# Reshaping a minibinder for glycine cleavage system protein H

The target is glycine cleavage system protein H from Bdellovibrionales: MDDVITYMGYEWILSEEDGVITVGINDDGLDEFAEILSIALPEEDEIVTPDGICGELETDQGPMNLYSPLKGRVIEVNEAVVENPSLVLEDCYGDGWLFKIEADRVEDVERLARASSSDDDDSEEAPDDDQD

The starting design is an 87-residue helical minibinder: SNKEVEELSNAVLRAMAFMPREISEEFVAIRRKYLERMEGLNEEEQRKEMIKMYKEMVELGEKYKGYEAVRKAMELSRELIKILEAQ

Folding the sequences together gives this model.
């Protein structure tokens, strides 16, 4: 079972080990355009900030910003999608992943997971998120 | 309904992704401010904060309404305000 987190309504986040996350575009994001002309990914070792723009997809609908969900360091980028952007359209949750971030704080990854929770907020400590 | 609010909220976020970088950052800052304010609030209090958030997004959008993505975010935000106020 894939425990992907939705971020900004169009990115998926997968929590790996040791506070590492993988970021890609989800199905709803792919519904916004038909073609990706080019992909600008962050640089390895780039420092990223929460909600900071770190990249861009050039689409048939115009440029689409790529955001980092948390404070951290980019540790890996998917050069295959830069070479062949159609991989994002063909396999967005697999070979179409975009970049990986090592989070400065593991609790930020946990916070993203809670923000992605569905309807009812049963969590004793969870803040009331904008998820309803 | 909550599903309708969630769907429209996500549509606002997708519209923000297509704004020029500097403009998108202003909208995202509003969202982050309100997410922080909603932390620890009950459902009714969160609904009131969400209404304020989308009103601020509409107000900010007036400055940048020459951009299609901004106009779309404003329209969606106005619809969200109506739905949330009706609850």
């Amino acid at each position: 079972m894939d425990d992907v987190i939705t971020y900004m309504g169009y990115e998926w986040i997968l929590s790996e080990e040791d506070g590492v996350i993988t970021v890609g575009i989800n199905d709803d994001g792919l519904d916004e355009f038909a073609e990706i002309l080019s992909i600008a990914l962050p640089e390895e070792d780039e420092i990223v900030t929460p909600d900071g723009i770190c990249g861009e997809l050039e689409t048939d609908q115009g440029p689409m910003n790529l955001y980092s969900p948390l404070k951290g360091r980019v540790i890996e980028v998917n050069e295959a999608v830069v070479e062949n952007p159609s991989l994002v359209l063909e396999d967005c949750y697999g070979d179409g992943w975009l970049f990986k971030i090592e989070a400065d704080r593991v609790e930020d990854v946990e916070r993203l997971a809670r923000a992605s929770s569905s309807d009812d907020d049963d969590s004793e400590e969870a803040p009331d998120d904008d998820q309803d | 309904s909550n599903k309708e609010v969630e769907e429209l909220s996500n549509a606002v976020l997708r519209a923000m992704a297509f704004m020029p970088r500097e403009i998108s950052e202003e909208f995202v800052a509003i969202r982050r401010k309100y997410l922080e304010r909603m932390e620890g609030l009950n459902e009714e209090e969160q609904r009131k904060e969400m209404i304020k958030m989308y009103k601020e997004m509409v107000e900010l959008g007036e400055k940048y309404k020459g951009y299609e993505a901004v106009r779309k975010a404003m329209e969606l935000s106005r619809e969200l305000i109506k739905i949330l106020e009706a609850q």

The site spans an acidic helix carrying target D28 and E32, strands carrying Y10, M64, N65 and Y67, and loops that include M8, D51 and I53. The binder meets it with its first two helices and the loop between them.

Every structure here, and every gain, loss or tie, is a computed estimate rather than a measurement. Each variant is built on the best design so far, called the template.

## N2Y

Binder N2, at the start of helix 1, has no lasting contact with the target. With tyrosine there, the interaction is predicted to be unaffected, and the template stays. The ring finds no steady partner either.

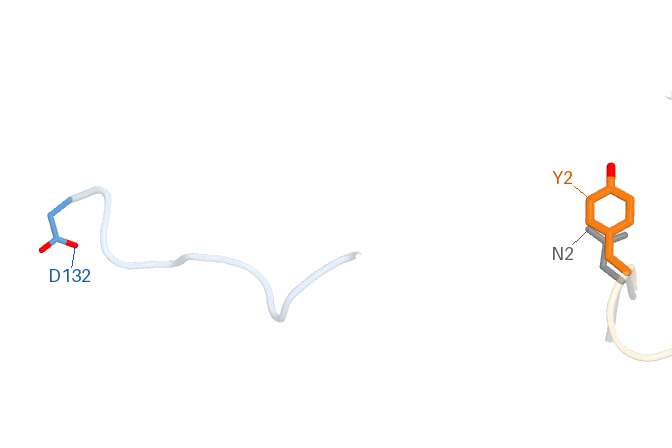
N2Y near target D132, with the old side chain in gray, the new one in orange and the target in blue. Only one of the repeated predictions is pictured each time, with dashes for its possible hydrogen bonds; the description keeps to bonds found in a majority of the models.

## A17G

Binder A17, in helix 1, rests against target Y10 and M64 while its backbone hydrogen-bonds to N65. The prediction places A17G above the template, and the replacement is carried forward.

Glycine gives up the packing but keeps the bonds to target N65. Salt bridges also appear from binder R14 to target D28 and from binder E39 to target R111. Removing the methyl group may let the helix settle more comfortably against the strand.

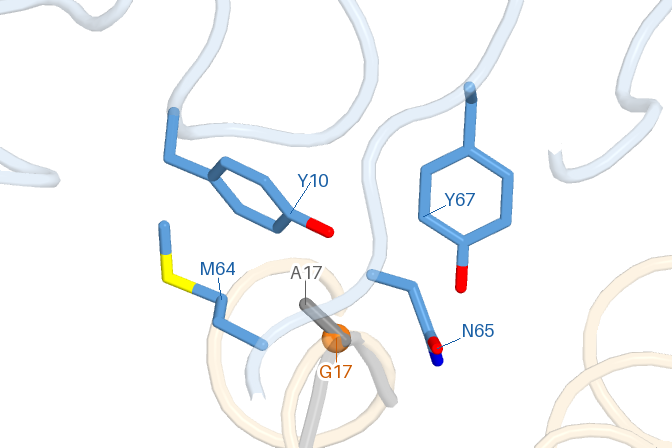
A17G with target Y10, M64, N65 and Y67.

## N2F and L13T

In the template, binder N2 grazes target D121, and L13 in helix 1 lies against target M8 and G9. Replacing both gives what is expected to be a poorer binder, so neither is kept.

F2 only brushes target D120, and T13 retains just M8. Binder N10, R14 and F18 lose their respective links to target G9, D28 (the salt bridge) and Q61. Threonine branches close to the backbone and may unsettle the helix, though its effect is not separated from that of N2F.

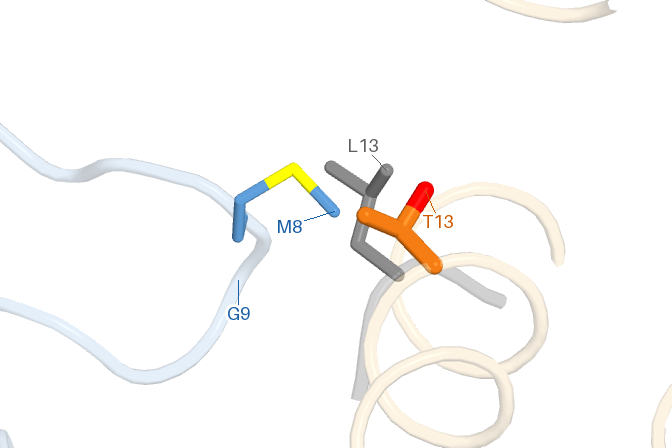
L13T with target M8 and G9.

## N2Y on the A17G template

Tyrosine again replaces binder N2, which now lightly touches target D121. Modelled engagement is comparable to the template's, and N2 remains.

Y2 has no stable contact. The bridge from binder E39 to target R111 disappears at no evident cost, suggesting that it contributes little.

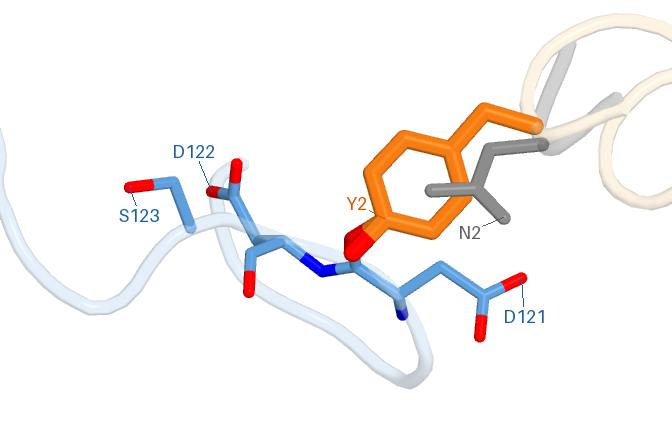
N2Y with target D121, D122 and S123.

## K72Q

Binder K72 reaches from helix 4 to form a salt bridge with target E32. Under K72Q, binding is predicted to be essentially unchanged, so lysine stays.

The neutral glutamine loses that contact. The bridge may be dispensable because binder R14 also pairs with target E32.

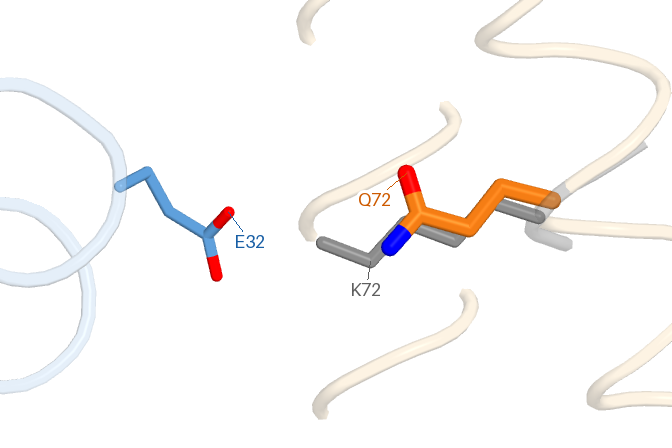
K72Q with target E32.

## S24D and V28I

Both positions lie in binder helix 2, where S24 hydrogen-bonds to target Y67 and V28 sits against target D51 and Y67. The pair is computed to rank above the template and becomes the new one.

D24 hydrogen-bonds to both target N65 and Y67 and lies against I53 and Y67. I28 keeps valine's partners and also reaches target M8, while the bridge from binder E39 to target R111 drops away. A carboxylate that accepts more hydrogen bonds and a longer hydrophobic side chain could both help, but they arrive together.

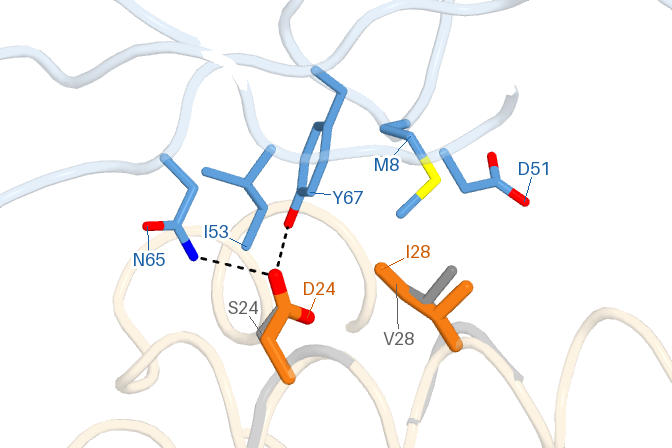
S24D and V28I with target M8, D51, I53, N65 and Y67.

## K82E

This replacement reverses the charge of binder K82, a helix 4 residue with no steady target partner. Predicted binding is on par with the template, which is retained.

E82 also stays clear of the target. A hydrogen bond from binder R32 to the backbone of target P50 is lost without apparent penalty.

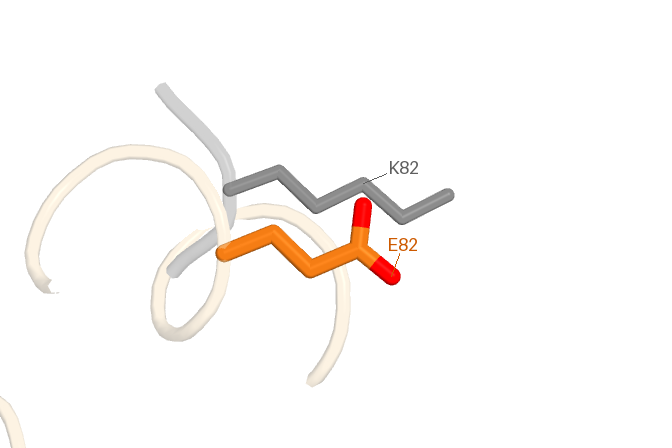
K82E, with no target residue near enough to draw.

## R14Y and R32L

Binder R14, in helix 1, lies along target G9 and Y10 and forms salt bridges with D28 and E32. Binder R32, in helix 2, pairs with target D51 and bonds to the P50 backbone. With both replaced, modelled engagement is sharply reduced, and the variant is dropped.

Y14 touches target Y10, G29 and E32, and L32 touches D51, but neither carries a charge. Target E32 also loses binder F18 and K72, and target M8 loses binder I28. Leaving two acidic patches without their positive partners is a plausible cause.

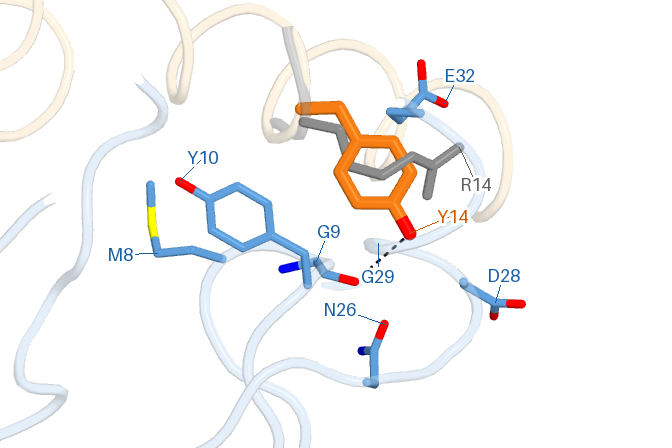
R14Y with target M8, G9, Y10, N26, D28, G29 and E32.

## L13I and R32I

Isoleucine replaces both binder L13, which touches target M8, and R32, the partner of target P50 and D51. The interaction is predicted to be disfavoured, and the template stands.

I13 still meets target M8, while I32 touches D51 without a salt bridge. Binder I28 trades target M8 for I53, and binder R31 picks up a bridge to D51. That substitute may not fully make up for R32, or branching at position 13 may carry its own cost.

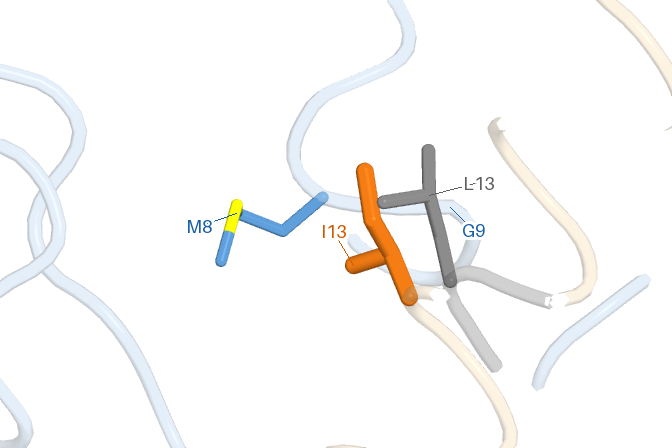
L13I with target M8 and G9.

## I28L and R32G

Binder I28 nestles among target M8, D51 and Y67, one helical turn from R32 and its bonds to target P50 and D51. The calculation puts this pair of replacements below the template, so it is set aside.

L28 keeps only target M8, and G32 has no lasting contact. Neither position now holds target D51, which probably loosens this end of helix 2.

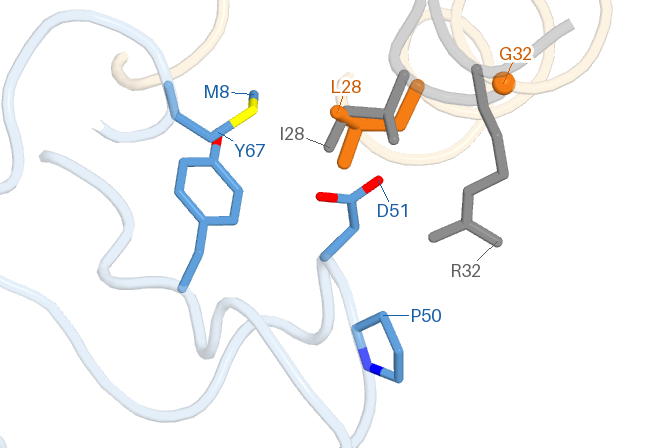
I28L and R32G with target M8, P50, D51 and Y67.

## F18W and R21L

Binder F18, at the end of helix 1, fits against target E32, Q61, G62 and M64. Binder R21, in helix 2, lies on target I53 and hydrogen-bonds to its backbone. The variant is expected to be a far poorer binder and is not kept.

W18 adds contacts with target F33, T59 and P63 and a hydrogen bond to E32, while L21 touches I53 without bonding to it. Among other rearrangements, binder G17 loses a hydrogen bond to target N65, and binder K72 its bridge to E32. The larger ring may push its neighbours out of place, although R21L could share the blame. More contacts need not mean a better fit.

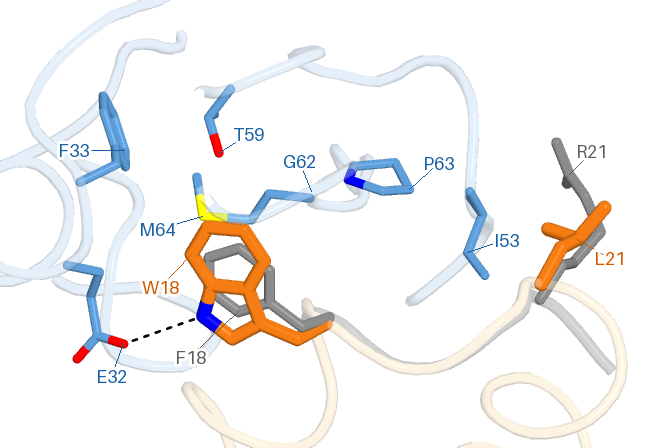
F18W and R21L with target E32, F33, I53, T59, G62, P63 and M64.

## L13G and I28V

Two binder side chains shrink: L13, which touches target M8, and I28, which touches M8, D51 and Y67. Computed engagement is comparable to the template's, so nothing is carried forward.

G13 skims target M8 and Y10, and V28 keeps only D51. Binder D24 and R32 lose their hydrogen bonds to target N65 and P50, respectively. New ones may compensate, linking binder R14 to the backbone of target M8 and G9, and binder R31 to target Y7.

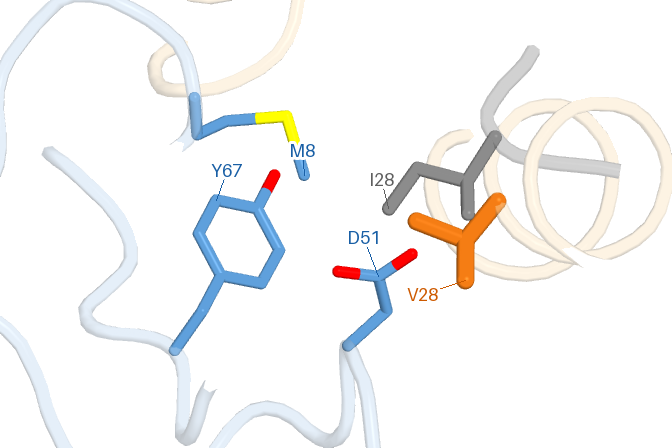
I28V with target M8, D51 and Y67.

## R21K and M50L

Binder R21 rests on target I53 and bonds to its backbone, whereas M50 in helix 3 has no steady target contact. The prediction ranks this variant above the template, and both replacements are adopted.

K21 stays against target I53 but loses the hydrogen bond, and L50 remains off the interface. The contacts do not explain the gain, and neither replacement can be credited alone.

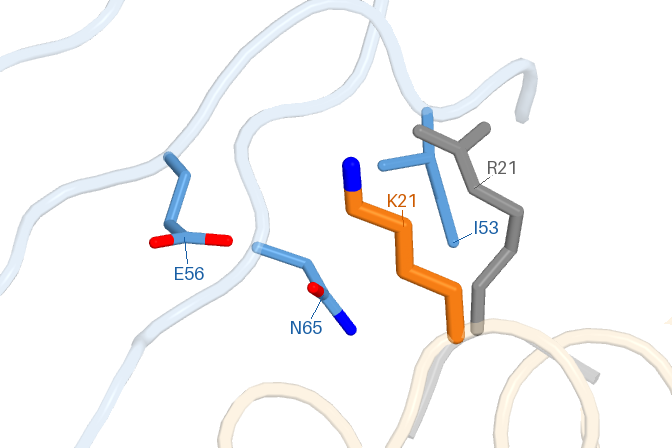
R21K with target I53, E56 and N65.

## K21Y and R32N

Binder K21 lies on target I53, and R32 forms its salt bridge with target D51. With tyrosine and asparagine in their places, predicted binding is much poorer, and the template is unchanged.

Y21 still meets target I53, but N32 hardly reaches D51, and the binder shifts on the target. Removing two positive charges beside an acidic surface may be responsible.

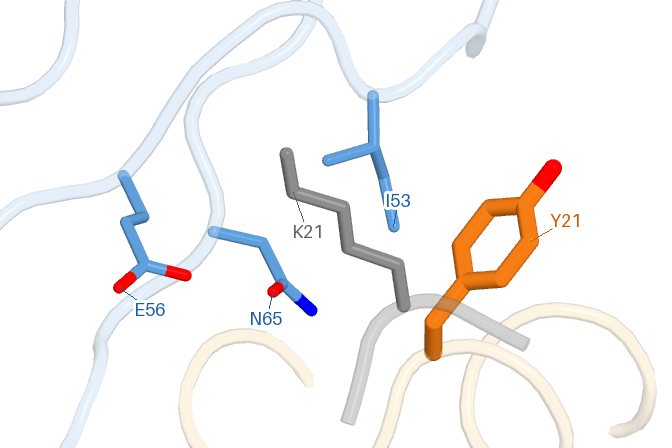
K21Y with target I53, E56 and N65.

## R14I and G17V

Binder R14 spans target G9, Y10, D28 and E32, with a salt bridge to E32, while G17 holds target N65 through its backbone. Modelled engagement falls steeply with this pair, which is discarded.

I14 merely touches target E32. V17 keeps the N65 bonds and presses against target Y10, M64 and Y67, while binder F18 loses target G62. The missing charge and crowding at position 17 could both contribute, the latter in line with glycine outranking alanine.

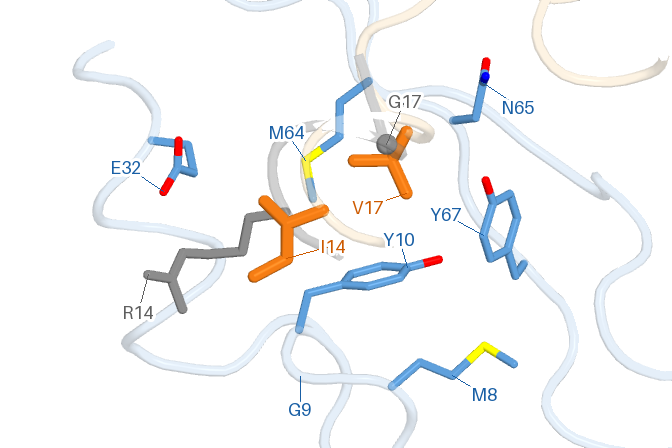
R14I and G17V with target M8, G9, Y10, E32, M64, N65 and Y67.

## N10L and R14W

Binder N10 sits against target G9, one turn along helix 1 from R14 and its bridge to target E32. Under these replacements, the interaction is expected to be less favourable, and the template holds.

L10 only grazes target G9. W14 covers target Y10, D28 and E32 but cannot form a salt bridge, and binder K72 loses its own bridge to E32. Covering this acidic patch seems no substitute for matching its charge, though N10L may also matter.

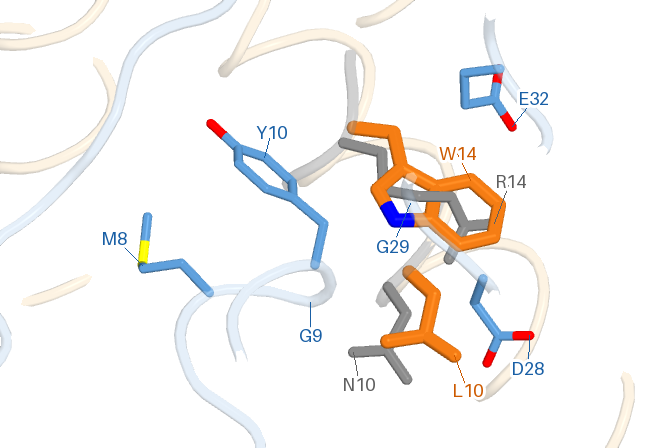
N10L and R14W with target M8, G9, Y10, D28, G29 and E32.

## What this target wants from a binder

The best design carries A17G, R21K, S24D, V28I and M50L. It is predicted to bind far better than the starting design, and its interface is modelled with confidence.

Its sequence is: SNKEVEELSNAVLRAMGFMPKEIDEEFIAIRRKYLERMEGLNEEEQRKELIKMYKEMVELGEKYKGYEAVRKAMELSRELIKILEAQ

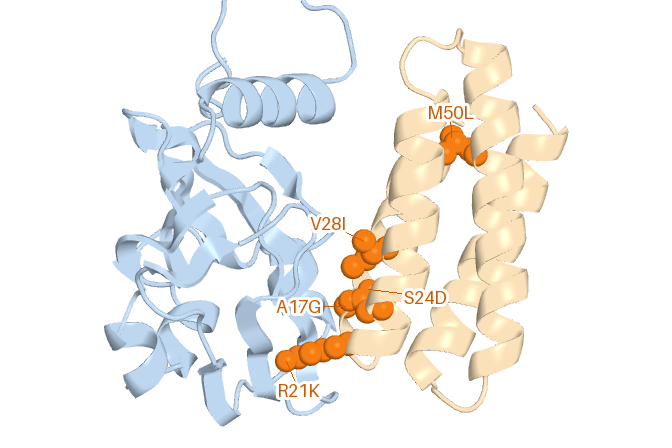
The final complex, with the target in pale blue, the binder in pale orange and side chains that differ from the start as orange spheres.

The predictions favour arginine at binder positions 14 and 32, facing target E32 and D51. Every variant that removes either ranks lower, although each also carries a second replacement. Between these anchors, they favour glycine at binder position 17, whose backbone joins that of M19 in bonding to target N65, and they support keeping phenylalanine at 18 against target M64.

Along binder helix 2, the favoured combination is lysine at 21 on target I53, aspartate at 24 bonding to target N65 and Y67, and isoleucine at 28 among target M8, D51 and Y67. These gains come from paired replacements, with K21 accompanied by L50. Binder positions 2, 72 and 82 tolerate the single replacements tried, and 13 and 28 can shrink together.

The predictions argue against trading the two anchoring arginines for uncharged residues. More tentatively, they also discourage added bulk at 17 or 18, threonine or isoleucine at 13, and uncharged side chains at 21.